A glutamate on one helix of the bacterial TnpV protein meets charged, aromatic and hydroxyl-bearing side chains of the starting nanobody. Around it, the target mixes further acidic residues with nonpolar patches. Nothing here has been assayed: the structures and all effects on binding are a model's predictions.

Target sequence: MAEQIYLTQYGLMAERHWREFLPAMVREMEANGTLMEALFEAQEITLDEMEALTRQLETEQKMTPQQAHDTAWEMIRERYILLPPEES

Starting nanobody: QVQLVESGGALVQPGGSLRLSCAASGFTFSKYSMRWYRQAPGKEREWVAYIGRSGSMTSYEDSVKGRFTISRDDARNTVYLQMNSLKPEDTAVYYCAKPKSLIPGDFEESWGQGTQVTVSS

In silico complex, binder last:
């Protein structure tokens, strides 16, 4: 168990979403002891991609910071955090 | 092409120390977490240690906690395993591994060829 890792906004969002909509994946990760590692990595990747895309939208598309953030989230949110639900 | 090359394995006495290295190439090293595994004769390969892509998250198999330390140097594309207080049961071939993708739920890994560690009096 990873005792010294902290999930923030994206990691907590991923945990809620994965447990609700991807329970088989979560069970496998729990069986392998990898759930916290996977949540932390999804969080960190999302932070990096959000920072880069927001900056690009502000500079290249001349969006306001809020417009850039909201647009970037729509483009990134399903990559690592809000994964498509498992088929039932 | 992905290459992982382990080195630093040796014969050491119980209580000794070794530092293993894993030189990586063929991918953007700083984007991937890394793991060490080991395989003793006649046993299945087992996980030993994990380090996240930023280096801020590490975790260890219970039997090596406090004795082994995983670290990474992204400038040299290298992951390390510092092994202290070595015991005969640490005798194994040690492998480094990287995930094949960043996709959550994809458990496939690429592996190196391994380096032999032998702890014997």
């Amino acid at each position: 168990m990873a005792e010294q890792i902290y999930l923030t906004q994206y990691g907590l969002m991923a945990e809620r979403h994965w447990r609700e909509f991807l329970p088989a994946m979560v069970r496998e990760m729990e069986a392998n002891g990898t759930l916290m590692e996977a949540l932390f990595e999804a969080q960190e990747i999302t932070l990096d991609e959000m920072e880069a895309l927001t900056r690009q939208l502000e500079t290249e598309q001349k969006m306001t910071p809020q417009q850039a953030h909201d647009t970037a989230w729509e483009m990134i949110r399903e990559r690592y955090i809000l994964l498509p639900p498992e088929e039932s | 092409q992905v290459q992982l090359v382990e080195s630093g394995g040796a014969l050491v006495q119980p209580g000794g120390s070794l530092r293993l290295s894993c030189a990586a190439s063929g991918f953007t090293f700083s984007k991937y977490s890394m793991r060490w595994y080991r395989q003793a004769p006649g046993k299945e390969r087992e996980w030993v240690a994990y380090i996240g892509r930023s280096g801020s998250m590490t975790s260890y198999e219970d039997s090596v906690k406090g004795r082994f330390t995983i670290s990474r140097d992204d400038a040299r594309n290298t992951v390390y395993l510092q092994m202290n207080s070595l015991k005969p049961e640490d005798t194994a071939v040690y492998y480094c591994a990287k995930p094949k993708s960043l996709i959550p739920g994809d458990f496939e890994e690429s592996w190196g060829q391994g380096t032999q560690v032998t702890v014997s009096s």

Numbering runs sequentially along each chain, without an antibody scheme, making that glutamate Glu37. Each mutation is made in the incumbent, the best nanobody so far.

## Mutant 1: M57I

Met57 in CDR2 lies against the target's Ile5, Glu37 and Phe40. With M57I, computed binding goes down sharply. No reliable pose emerges; possibly a short, β-branched side chain cannot follow the surface as flexible methionine does.

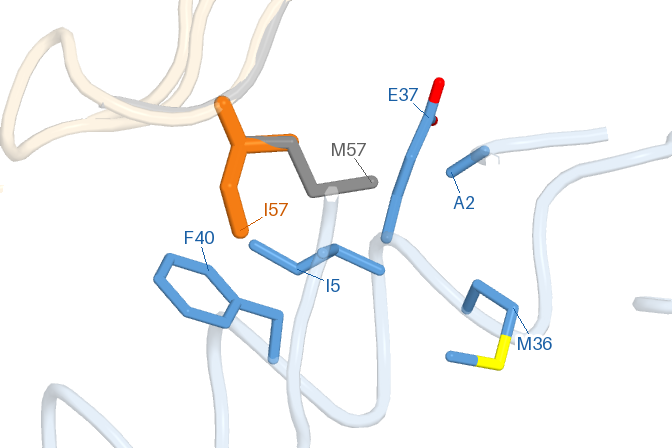
M57I overlaid on the earlier pose, with the old side chain gray, the new one orange, and target residues including Ile5, Glu37 and Phe40 blue. Dashes in these pictures mark polar contacts in a single prediction; the description keeps to bonds found in a majority of the models.

## Mutant 2: G105R

Gly105 in CDR3 only grazes the target's Met25 and Met29. G105R is predicted to stabilize the complex and is carried forward. Arginine rests against Met25 and hydrogen-bonds to the backbone of target Pro84, suggesting that both its long stem and its polar tip are useful.

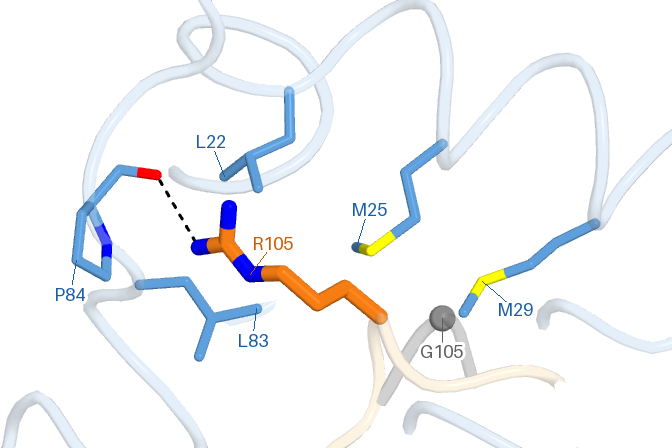
G105R with target Met25, Met29, Leu83 and Pro84.

## Mutant 3: Y50H

Y50H shrinks a CDR2 ring that contacts the target's Glu37 and Glu41 and hydrogen-bonds to the latter. Computed binding falls steeply. The mutant cannot be placed with confidence, and histidine may be too short to stand in for the tyrosine hydroxyl.

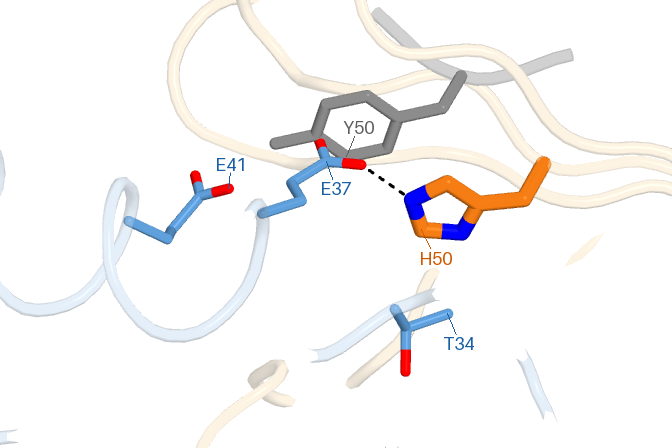
Y50H beside target Thr34, Glu37 and Glu41.

## Mutant 4: R105F

R105F puts an aromatic ring where arginine touches target Met25 and bonds to the Pro84 backbone. It is predicted to destabilize the complex greatly, so Arg105 stays. The pose is uncertain, but phenylalanine's ring cannot donate that hydrogen bond, and its rigid bulk may fit poorly.

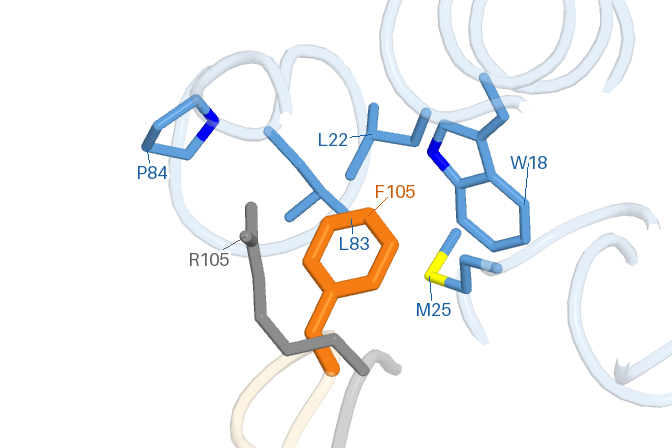
R105F overlaid on the earlier pose, near target Met25, Leu83 and Pro84.

## Mutant 5: S59A

Ser59 in CDR2 hydrogen-bonds to target Glu37, and S59A removes its hydroxyl. Computed binding drops a long way. No dependable pose remains, and so large a response to losing one oxygen suggests that this bond helps anchor the nanobody.

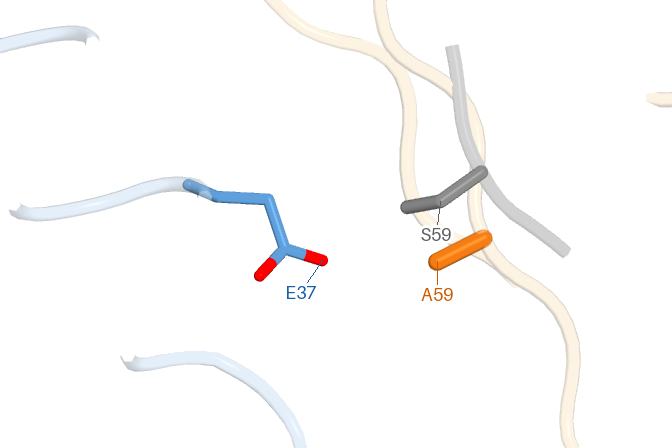
S59A next to target Glu37.

## Mutant 6: Y50R

Y50R places a positive charge where tyrosine meets the target's Glu37 and Glu41. The prediction is a strongly destabilized complex. With no trustworthy geometry to inspect, we can only infer that complementary charge does not replace the fit of the ring and its hydroxyl.

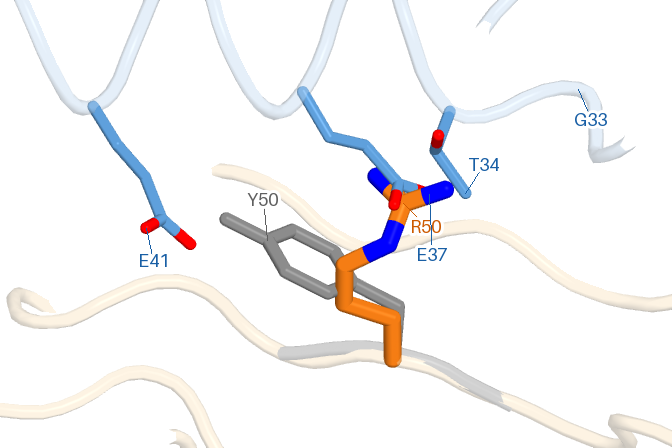
Y50R overlaid on the earlier pose, near target Glu37 and Glu41.

## Mutant 7: G52S

Gly52 in CDR2 has no consistent contact with the target. Computed binding goes up with G52S, which joins G105R in the incumbent. Serine sits against target Phe40, and the nanobody's Met57 gains contact with target Tyr6. A small side chain probably fills a gap and settles the loop.

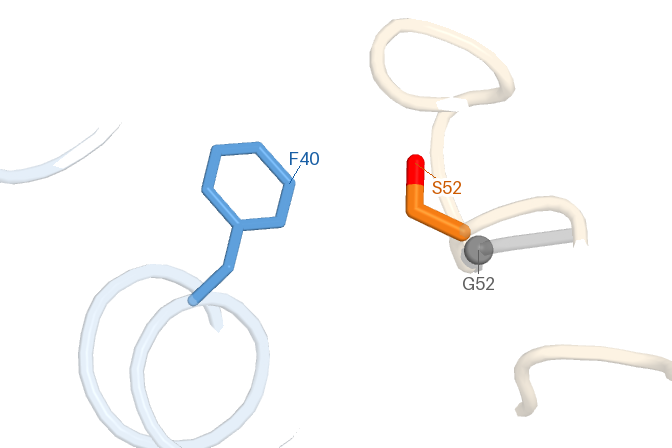
G52S beside target Phe40.

## Mutant 8: Y50K

Y50K substitutes a flexible amine-tipped chain for the tyrosine lying across target Glu37 and Glu41. Computed binding goes down heavily. Lysine touches Glu37 and forms a salt bridge with it, but loses the packing and hydrogen bond to Glu41. As with histidine and arginine, what seems to be missing is tyrosine's particular shape and reach.

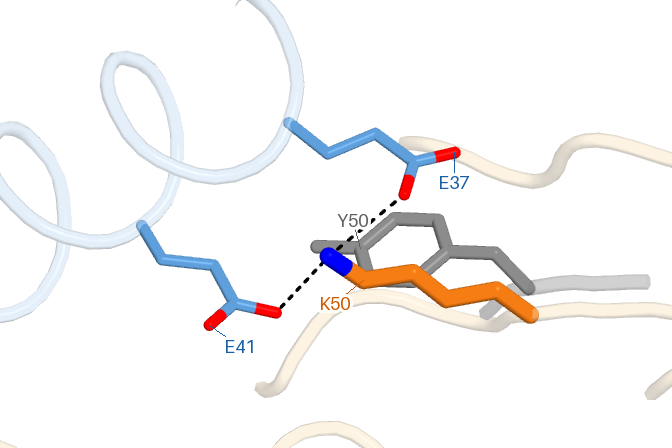
Y50K with target Glu37 and Glu41.

## Mutant 9: F107N

Phe107 in CDR3 leans on the target's Glu28 and Met29. F107N is predicted to destabilize the complex. Asparagine hydrogen-bonds to Glu28 but gives up Met29, while the nanobody's Arg105 loses its bond to target Pro84. The new polar contact apparently does not repay those losses.

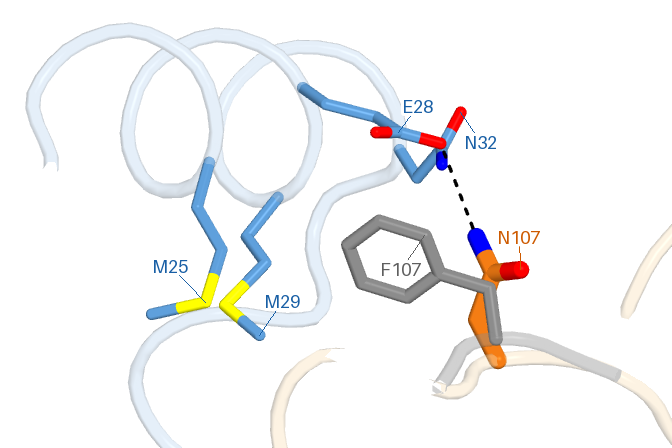
F107N near target Met25, Glu28 and Met29.

## Mutant 10: M57Y

In the incumbent, Met57 nestles among target Tyr6, Met36, Glu37 and Phe40. With M57Y, computed binding goes down. Tyrosine keeps Glu37 and Phe40 and reaches target Ile5, but leaves Tyr6 and Met36. Together with M57I, this suggests that the patch prefers a pliable, unbranched chain.

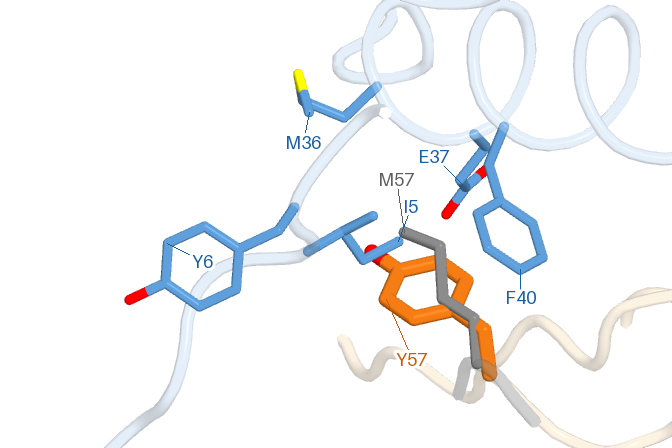
M57Y among target Ile5, Tyr6, Met36, Glu37 and Phe40.

## Mutant 11: P104S

P104S replaces the CDR3 proline that sits against the target's Trp18, Tyr80 and Leu83. A large fall in computed binding follows. Serine retains only Trp18, so the likely cost is lost nonpolar packing, perhaps compounded by a looser loop.

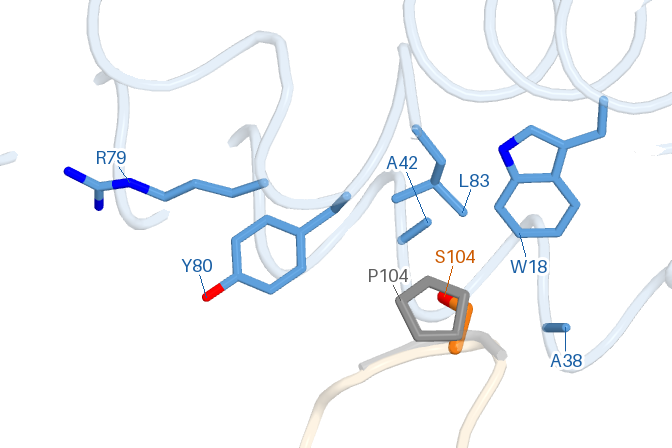
P104S with target Trp18, Tyr80 and Leu83.

## Mutant 12: R53I

Arg53 in CDR2 runs along target Ile45 and forms a salt bridge with Asp48. R53I is predicted to destabilize the complex severely. No convincing pose is found. Isoleucine is nonpolar like arginine's stem but lacks its reach and charge, which points to the salt bridge as important.

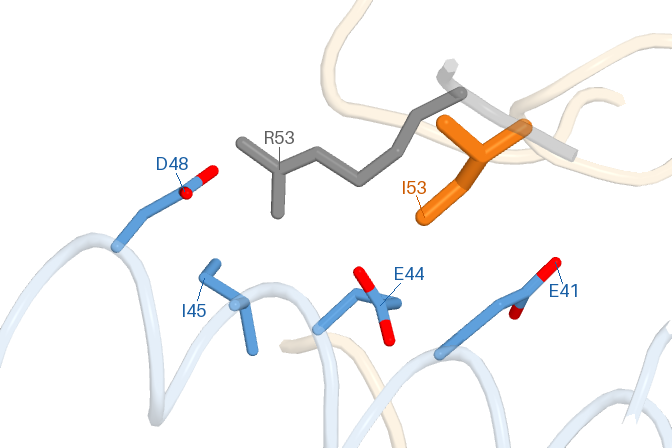
R53I near target Glu41, Glu44, Ile45 and Asp48.

## Mutant 13: F107Q

F107Q exchanges the ring that contacts target Glu28 and Met29 for an amide. Computed binding is essentially unchanged, and the incumbent keeps Phe107. Glutamine, one methylene longer than asparagine, still touches Met29, so reaching that residue may matter more than being aromatic.

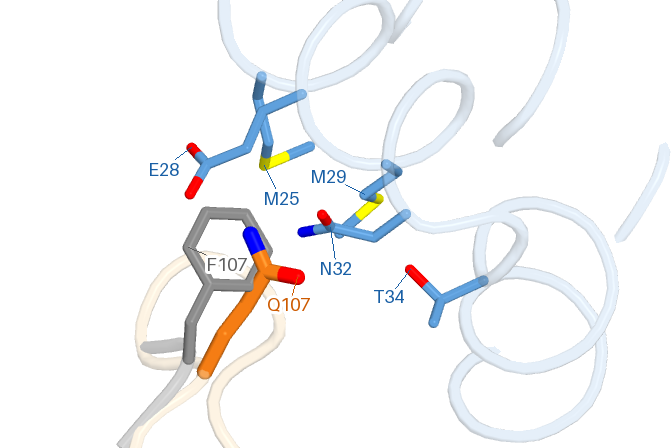
F107Q beside target Glu28 and Met29.

## Mutant 14: S52L

Ser52 abuts target Phe40, and S52L makes it larger and nonpolar. Computed binding goes far down. The model yields no secure placement; although leucine often pairs well with aromatic rings, there is probably too little room here.

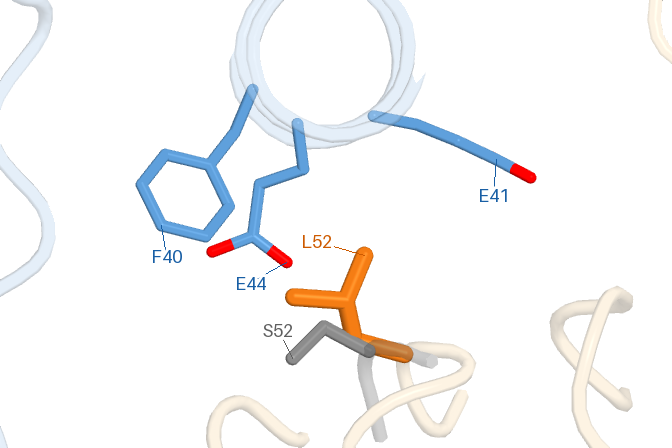
S52L near target Phe40, Glu41 and Glu44.

## Mutant 15: L102Y

Leu102 in CDR3 makes nonpolar contact with target Ile45. L102Y is predicted to destabilize the complex markedly. Tyrosine touches both Ile45 and target Glu41, but elsewhere the nanobody loses its Arg35 salt bridge to Glu37, its Arg53 contact with Ile45 and its Phe107 contact with Glu28. The larger ring seems to push the wider interface out of register.

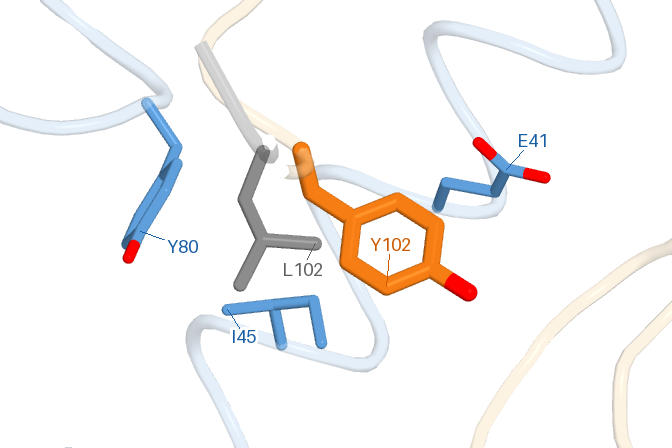
L102Y with target Glu41, Ile45 and Tyr80.

## Mutant 16: I103S

Ile103 in CDR3 makes no lasting contact with the target. With I103S, computed binding goes up, and the mutation enters the incumbent. Serine has no steady target partner either, so the contacts do not explain the gain.

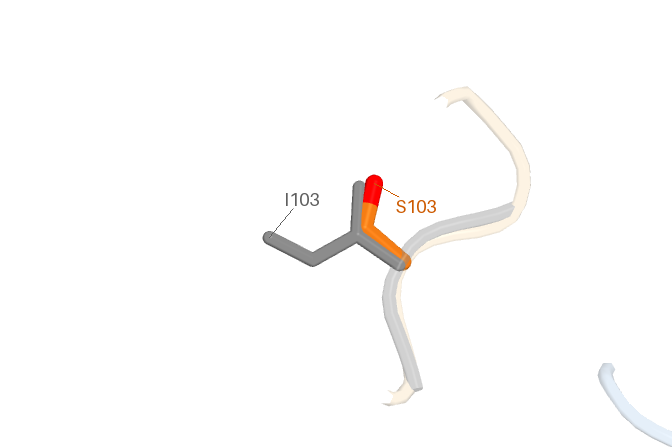
I103S, with no target residue close enough to be drawn.

## Mutant 17: S52H

S52H sets an imidazole ring where serine meets target Phe40. The complex is predicted to be greatly destabilized, and Ser52 stays. No well-defined pose results. Since polar histidine and nonpolar leucine fare alike, size is the likeliest problem.

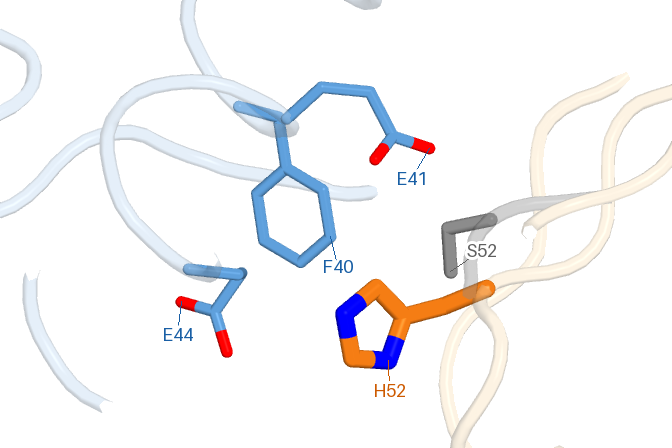
S52H near target Phe40, Glu41 and Glu44.

## What the target wants

The best design of the series is G52S/I103S/G105R, with a confidently modelled interface and computed binding far above that of the start.

Final nanobody: QVQLVESGGALVQPGGSLRLSCAASGFTFSKYSMRWYRQAPGKEREWVAYISRSGSMTSYEDSVKGRFTISRDDARNTVYLQMNSLKPEDTAVYYCAKPKSLSPRDFEESWGQGTQVTVSS

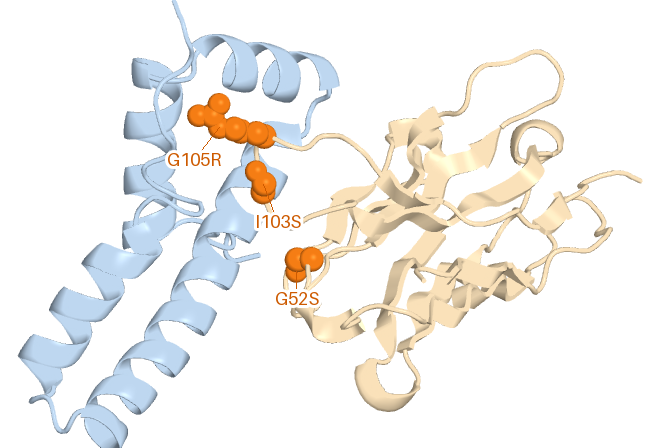
The whole final complex, with the target pale blue, the nanobody pale orange, and side chains that differ from the start as orange spheres.

Along the target's acidic helix, the predictions favor precisely placed polar partners. The nanobody's Arg35 and Ser59 engage Glu37, Tyr50 hydrogen-bonds to Glu41, and Arg53 pairs with Asp48. Glu41 also meets the nanobody's Ser33 and the backbone of Arg53.

On the nonpolar patches, they favor side chains of matching size: a small serine at 52 and a flexible methionine at 57 against target Phe40, leucine at 102 against Ile45, and proline at 104 against Trp18, Tyr80 and Leu83. Position 105 does best with arginine, which in the final model lies on target Leu83 and bonds to the Pro84 backbone. Position 107 accepts phenylalanine or glutamine, both long enough to reach target Met29, and serine is preferred to isoleucine at 103 for reasons that remain unclear.

The predictions argue against bulk at 52 or 102, branching or a ring at 57, phenylalanine at 105, and removing the Ser59 hydroxyl, the Arg53 charge or the Pro104 ring. Even on so acidic a surface, they favor keeping Tyr50 over trading it for a positive charge.